The target was the secretion system C-terminal sorting domain-containing protein from a Marinimicrobia bacterium.

Target sequence: MNLKVLELFWGHYTLIPRGSGKPLAINELNSIPTSYSLNQNYPNPFNPETRIHYDLPEGGHVSLVVYDLLGRELIKLVNQYNSPGRYNILWNGNDALGNPVSSGVYIYQMKSGSFSQTKKMIISR

Starting nanobody (VHH), numbered sequentially along the chain: QVQLVESGGGLVQAEGSLRLSCLVSGDISNAIVMGWYRQAPGKQREFVARIGIFGGTDYADSVRGRFTISKDNSKKTLYLQMGSLQPEDTAVYYCRLKSADDYWGQGTQVTVSS

Predicted starting complex, target first:
Amino acid sequence: MNLKVLELFWGHYTLIPRGSGKPLAINELNSIPTSYSLNQNYPNPFNPETRIHYDLPEGGHVSLVVYDLLGRELIKLVNQYNSPGRYNILWNGNDALGNPVSSGVYIYQMKSGSFSQTKKMIISR
Amino acid sequence: QVQLVESGGGLVQAEGSLRLSCLVSGDISNAIVMGWYRQAPGKQREFVARIGIFGGTDYADSVRGRFTISKDNSKKTLYLQMGSLQPEDTAVYYCRLKSADDYWGQGTQVTVSS
């Protein structure tokens, strides 16, 4: 069954099959991924820290940014070139100035080339 | 891609009301916030109101209490209800969608006569 992410903004979403039209790689350990992905953070909810995993099938600039619910940027967790691979990024729940953000719902968004994906996470202090 | 089409502008008497609409089309799966901005002749574009994906709102002080932003998810439309309009509200009003990229509409003229 194929579901799409419809749109977070309109209060609807569906699941989208992984990949850019190529078969998914079966062996995800120690291999270059075949498609972009942004995973749900774990743990979620979290206190005080969480991890965000993403896959990069080709080298390029990666932006991974945390926003509040009004779209204000809190911190850029990644903003640099990455070679192809699998990445696991820690967020300690602090903004760019090092101050802890309050309990609530936050948005994280990845962009690399034409790929972008947005997910939400919950800090429960 | 994403298109934003504003409508509802026009000429209105002071103390009157208008409702602006912004019809959104295209893939907005990465949208974070939408809002309204305005630009009067010779001035910089300024923030008016915004609404986030879970319904939280924020307003410029100059319009708080007079303007209301809302959205209709089924119609994919953002609204700005403008009440108690004054001549200083005269401007071109722009719809904005912030996602991985920024998108703007072409604007709709609002003119408030005294």

Every structure and binding outcome here came from prediction, not measurement.

According to the prediction, the Gly52→Ala variant bound the target less well than the starting design, which remained the parent sequence. Gly52, in CDR2, had only grazed target Leu69 and Leu70, and with alanine the binder could not be placed reliably. The site may have lacked room for a methyl group or needed glycine's backbone flexibility.

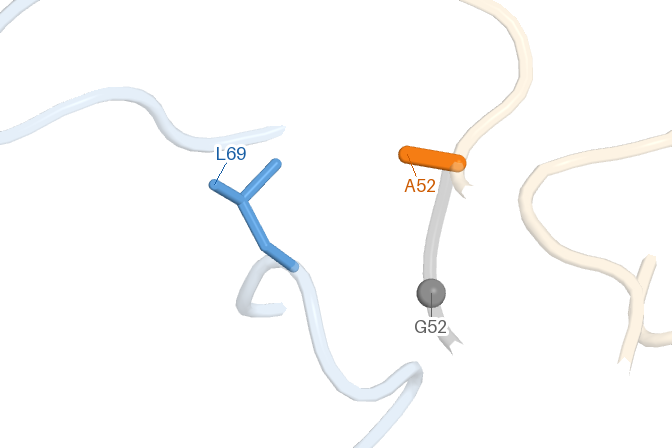
Gly52→Ala beside target Leu69, with the old side chain in gray, the new one in orange and target residues in blue. Each close-up shows one of several predicted models, with close polar atoms joined by dashes; the text follows the consensus of the predictions, so the two can differ.

In the Ile28→Lys, Phe54→Met variant, predicted binding was far weaker than in the parent sequence, and no dependable pose emerged. Ile28 in CDR1 had made no lasting contact, whereas Phe54 in CDR2 had rested against target Leu69, Val105 and Lys120. Losing that ring was a plausible cost, but the two mutations were not separated.

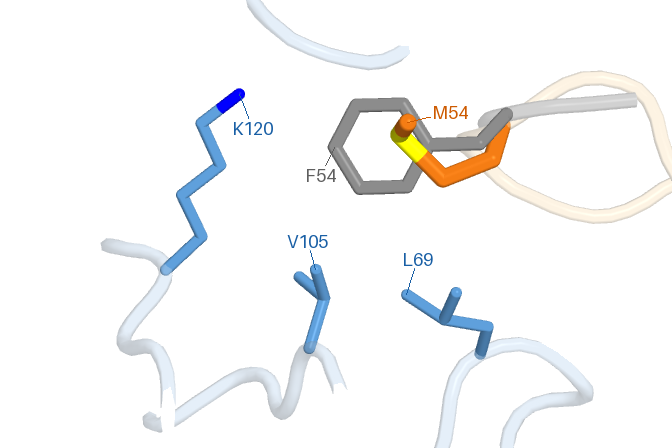
Phe54→Met with target Leu69, Val105 and Lys120.

Against the target, the Ile28→His variant was predicted to perform worse than the parent sequence. Its placement was uncertain, although Ile28 had had no steady partner on the target. The contacts did not explain the loss.

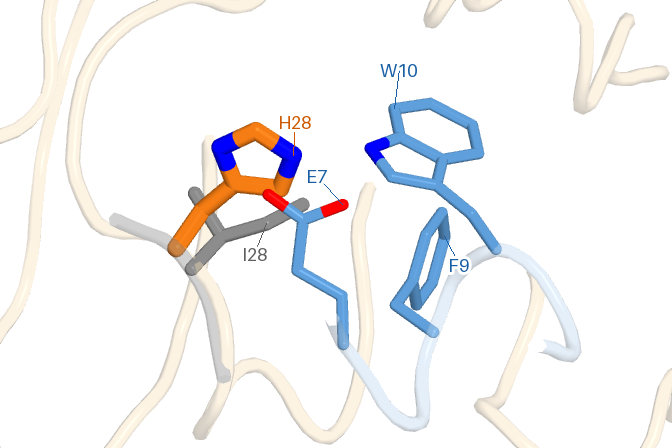
Ile28→His, overlaid on the earlier pose, with target Glu7, Phe9 and Trp10.

The Gly56→Ala variant received a strongly beneficial computed verdict and became the parent sequence. Gly56 in CDR2 had only brushed target Leu70, while alanine packed against it. The pose shifted, and binder Phe54 also reached target Ile107. The added methyl group probably gave the loop a closer fit to this hydrophobic surface.

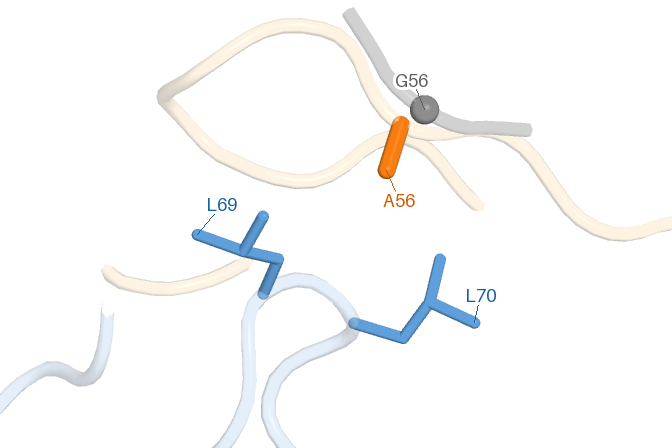
Gly56→Ala beside target Leu69 and Leu70.

For the Asn30→Thr, Asp58→Tyr, Ser99→Leu, Asp101→Glu variant, predicted affinity fell far below that of the parent sequence, and the pose was unresolved. Asn30 in CDR1 had hydrogen-bonded to target Gln109, Ser116, Gln117 and Thr118, and Asp58 in CDR2 had leaned on target Leu70. In CDR3, Ser99 had skimmed target Gln109, and Asp101 had formed a salt bridge with target Lys111. Disruption of the Asn30 network was one possible cause among several.

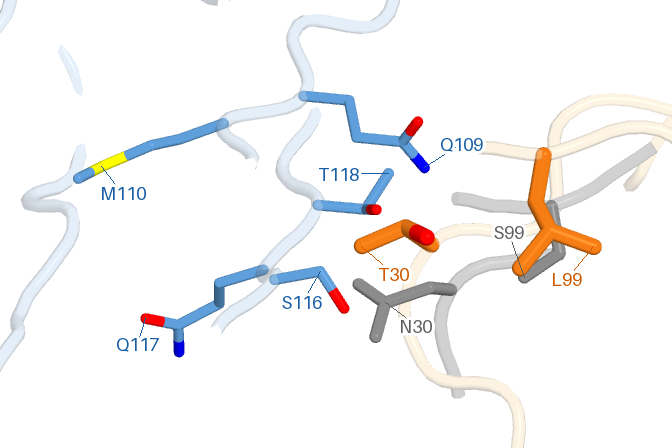
Asn30→Thr and Ser99→Leu, overlaid on the earlier pose, with target Gln109, Ser116, Gln117 and Thr118.

According to the prediction, the Thr57→Ile variant bound worse than the parent sequence. Both side chains at this CDR2 position only grazed target Leu70. Binder Ala56 gained contact with target Leu69, and binder Ala100 with target Gln109 and Lys111, so the contacts offered no clear reason for the decline.

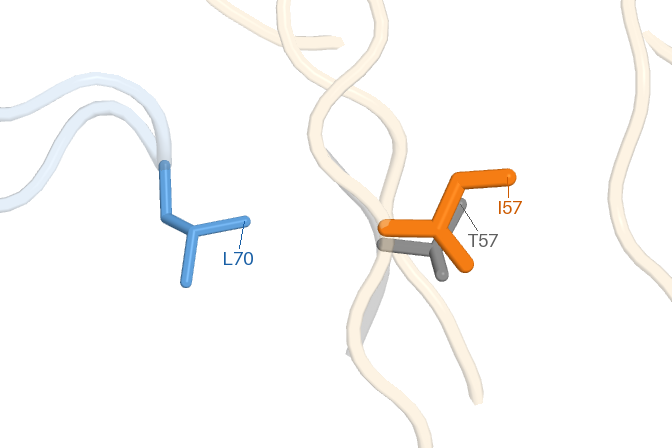
Thr57→Ile near target Leu70.

In the Asn30→Met, Ile32→Leu, Val33→Thr, Phe54→Ile variant, modelled binding was much weaker than in the parent sequence, with no reliable placement. In CDR1, Ile32 had packed against target Tyr67, Ile107 and Gln109, and Val33 against target Leu70 and Gly71. The mutations reshaped the first side chain and made the second polar, while also removing the binder's Asn30 amide and Phe54 ring. Any of these could have contributed.

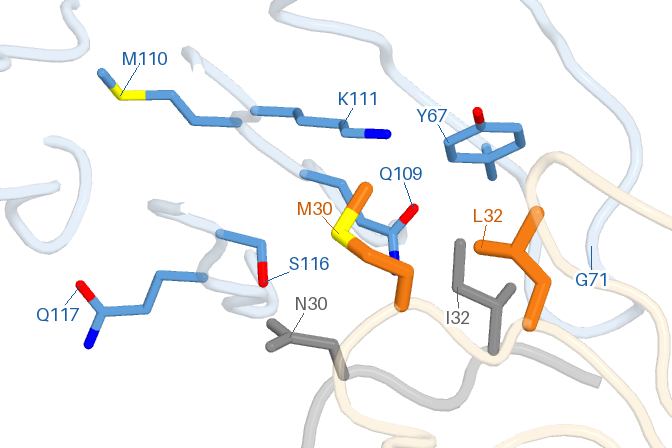
Asn30→Met and Ile32→Leu with target Tyr67, Gln109, Ser116 and Gln117.

The Gly52→Ser, Asp58→Ser, Ser99→Gly, Asp101→Leu variant was computed to be strongly detrimental and gave no trustworthy pose. Leucine could not keep the salt bridge to target Lys111, and Ser58 offered less surface to target Leu70. Binder position 52 again acquired a side chain, which fitted a preference for glycine without isolating it.

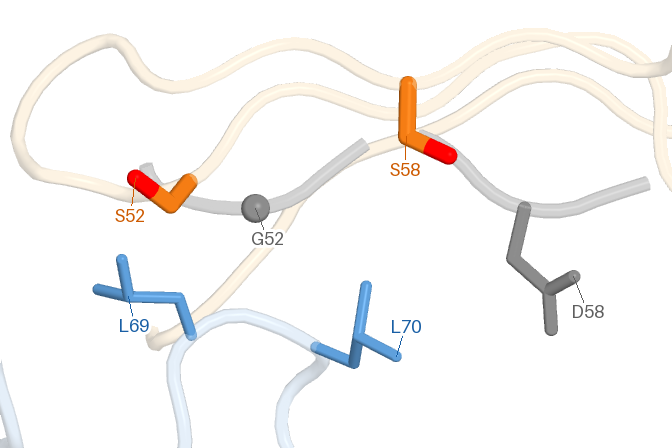
Gly52→Ser and Asp58→Ser with target Leu69 and Leu70.

For the Val33→Ile variant, expected affinity fell sharply relative to the parent sequence. Isoleucine still met target Leu70 and Gly71, and binder Ala100 gained contacts with target Gln109 and Lys111, but binder Ala56 lost its packing against target Leu70. Extra bulk on a rigid, β-branched side chain may have disturbed the fit around that leucine.

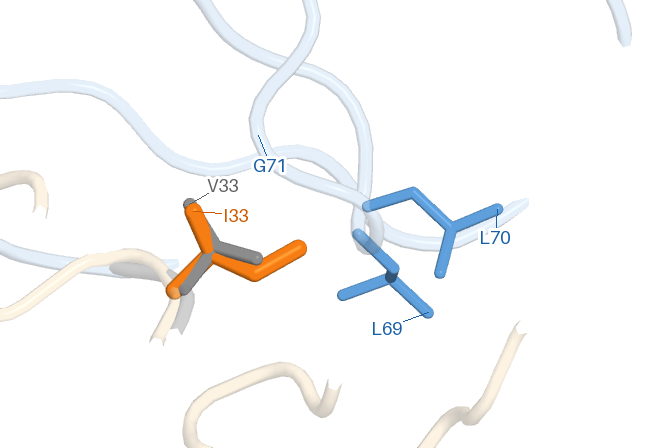
Val33→Ile with target Leu69, Leu70 and Gly71.

According to the prediction, the Ser29→Ala, Val33→Trp, Asp58→Asn, Ala100→Pro variant bound far worse than the parent sequence and could not be positioned with confidence. Ser29 had had no steady contact, while Val33 and Asp58 had both touched target Leu70. Tryptophan may have crowded that site, and proline may have distorted CDR3, where the Ala100 backbone had hydrogen-bonded to target Lys111.

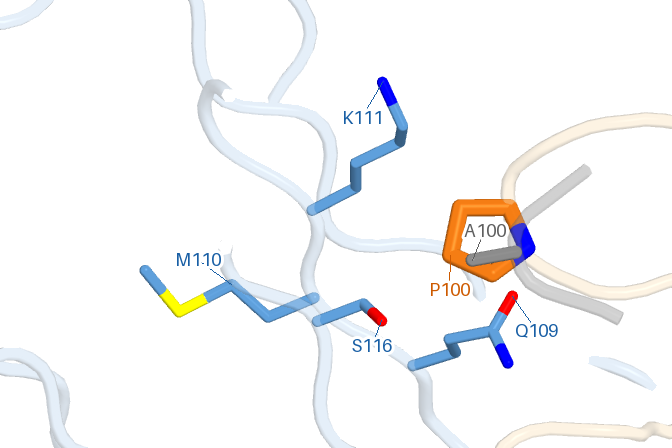
Ala100→Pro with target Gln109, Met110, Lys111 and Ser116.

In the Ile32→Leu variant, predicted binding was far weaker than in the parent sequence. Leucine kept contact with target Tyr67 but lost target Ile107 and Gln109. The pose shifted, bringing binder Val24 onto target Trp10 and binder Ile28 onto target Phe9 and Trp10. Meanwhile, binder Asn30 lost its packing against target Gln117 and its hydrogen bond to the backbone of target Thr118, and binder Val33 left target Gly71. Since leucine and isoleucine are isomers, shape apparently mattered beyond hydrophobicity.

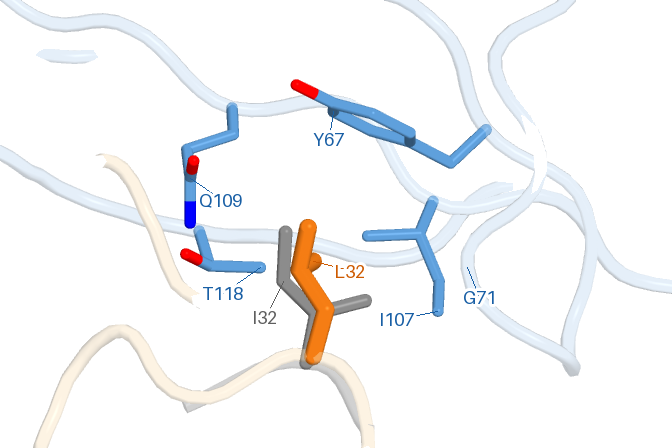
Ile32→Leu, with the earlier binder overlaid on the new pose, near target Tyr67, Ile107 and Gln109.

Against the target, the Val33→Ile, Arg50→Trp variant was predicted to perform far worse than the parent sequence, and its pose was uncertain. Val33 and the CDR2 residue Arg50 had both lain against target Leu70. Val33→Ile had already been costly alone, so the effect of the bulky tryptophan was unclear.

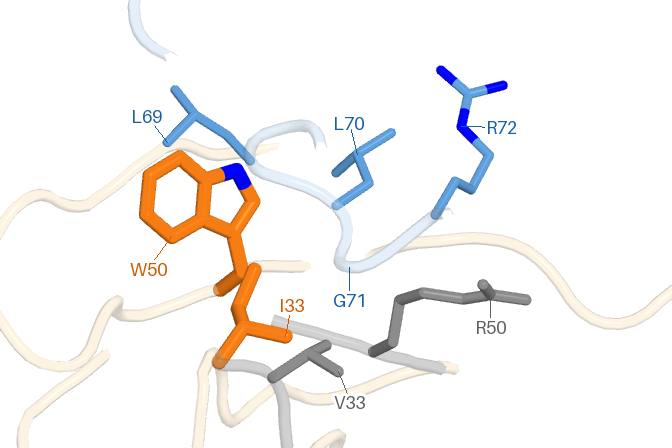
Val33→Ile and Arg50→Trp with target Leu69, Leu70, Gly71 and Arg72.

The Ile28→Met, Val33→Met, Thr57→Ile, Lys98→Phe variant received a beneficial computed verdict, and all four mutations were carried forward. In CDR3, Phe98 took over the lysine's contact with target Tyr67, plausibly a better partner for an aromatic ring. Met33 kept target Leu70 but not Gly71, and its flexible, unbranched chain may have fitted where isoleucine had not. Met28 made no steady contact, and Ile57 only brushed target Leu70. Binder Ala56 gained target Leu69, while binder Asp101 lost its salt bridge to target Lys111. No single mutation could be credited, and Thr57→Ile alone had been unfavorable.

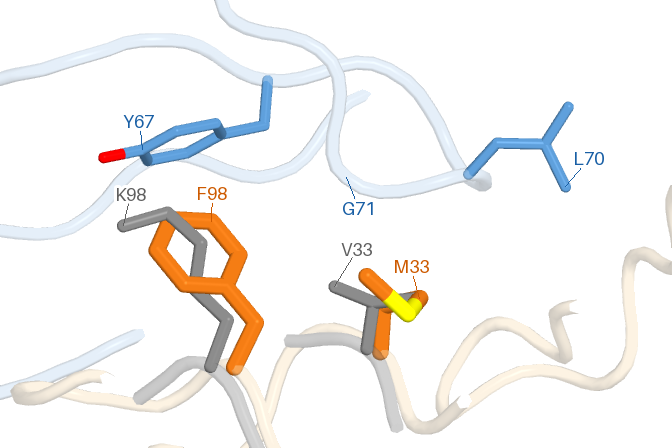
Val33→Met and Lys98→Phe with target Tyr67, Leu70 and Gly71.

For the Arg50→Lys, Phe54→Tyr variant, predicted affinity rose, making it the new parent sequence. Tyr54 preserved the ring's contacts with target Leu69, Ile107 and Lys120. Lys50 still lay against target Leu70, though near the like charge of target Arg72. The tyrosine hydroxyl may have suited the polar edge of the patch, but the contacts did not show which mutation helped.

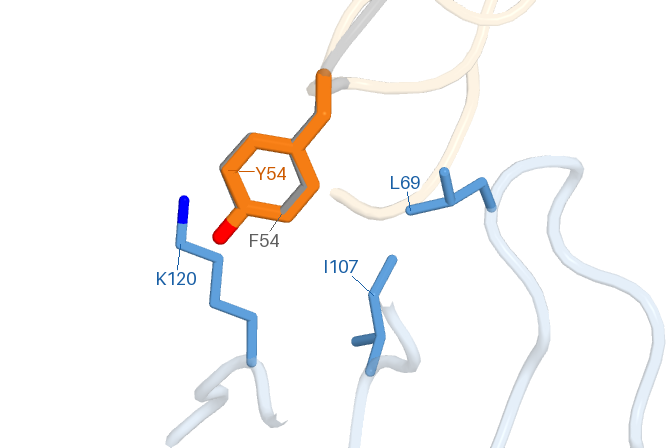
Phe54→Tyr with target Leu69, Ile107 and Lys120.

According to the prediction, the Tyr54→Phe, Phe98→Asn variant bound far worse than the parent sequence. Phe54 kept the same partners as tyrosine, whereas the small, polar Asn98 lost target Tyr67 and merely grazed target Gly71. That pointed to position 98 as the likelier cause, although the mutations were not tested separately.

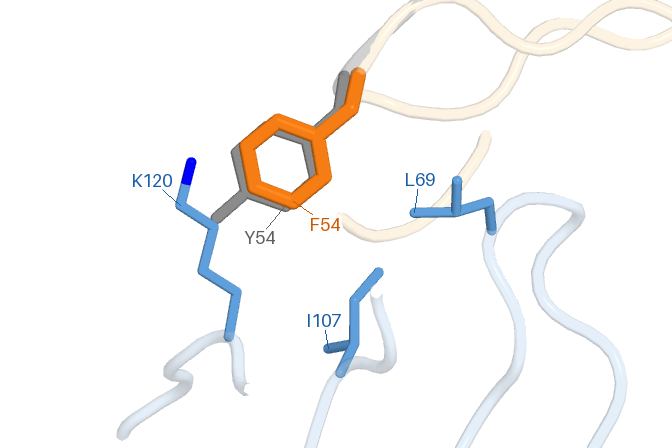
Tyr54→Phe with target Leu69, Ile107 and Lys120.

In the Asn30→Leu, Ala56→Ile, Ile57→Phe, Asp58→Ile variant, computed binding was much weaker than in the parent sequence, and no convincing pose was found. Leucine could not reproduce the side-chain hydrogen bonds from Asn30 to the target strand at Ser116 to Thr118. The larger CDR2 side chains may also have crowded target Leu69 and Leu70.

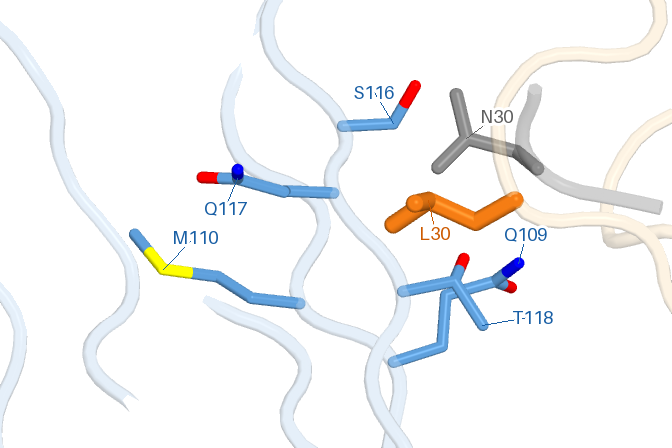
Asn30→Leu, overlaid on the earlier pose, with target Gln109, Ser116, Gln117 and Thr118.

Against the target, the Asn30→Ser variant was predicted to perform worse than the parent sequence. Ser30 hydrogen-bonded to target Ser116 and, through its own backbone, to target Gln109 and Thr118, while binder Ile32 gained contact with target Gln109. However, the packing against target Ser116 and Gln117 and the bond to the Gln117 backbone disappeared. Serine was probably too short to replace the amide fully.

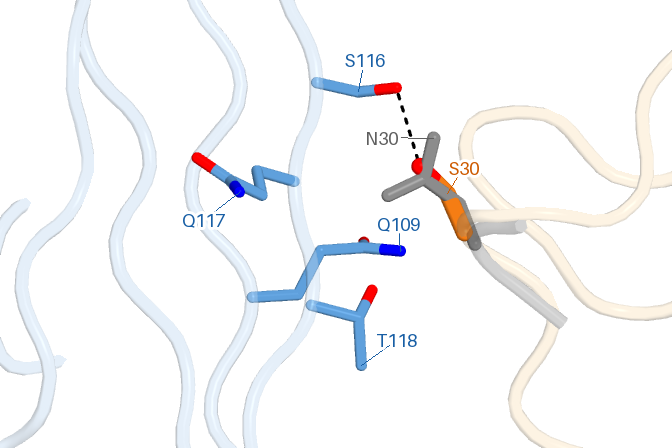
Asn30→Ser with target Gln109, Ser116, Gln117 and Thr118.

The best design overall carried Ile28→Met, Val33→Met, Arg50→Lys, Phe54→Tyr, Gly56→Ala, Thr57→Ile and Lys98→Phe. It was predicted to bind far better than the starting nanobody, with a confidently modelled interface.

Final sequence: QVQLVESGGGLVQAEGSLRLSCLVSGDMSNAIMMGWYRQAPGKQREFVAKIGIYGAIDYADSVRGRFTISKDNSKKTLYLQMGSLQPEDTAVYYCRLFSADDYWGQGTQVTVSS

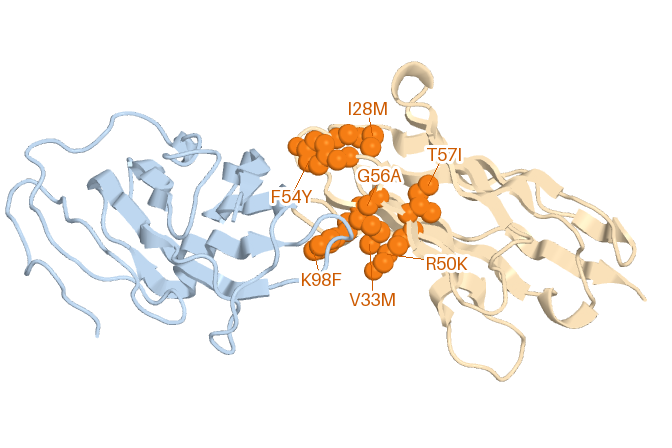
The whole final complex, with the target in pale blue, the binder in pale orange and side chains that differ from the start as orange spheres.

The predictions favored a binder that packed closely around target Leu69 and Leu70, covered target Tyr67 and Ile107, and hydrogen-bonded to target Gln109 and Ser116 to Thr118. On the binder, single mutations supported an asparagine amide at 30, isoleucine's shape at 32, glycine at 52 and alanine's small methyl group at 56. Combined mutations suggested, less firmly, aromatic rings at 54 and 98, with flexible Met33 and Lys50 against target Leu70. Binder Asp58 also lay against that leucine, and the Ala100 backbone bonded to target Lys111, whereas the Asp101 salt bridge appeared dispensable. The predictions disfavored His28, Ser30, Leu32, Ile33, Ala52 and, on its own, Ile57 in the binder, as well as every combination that replaced Asn30 or removed the ring at 54 or 98.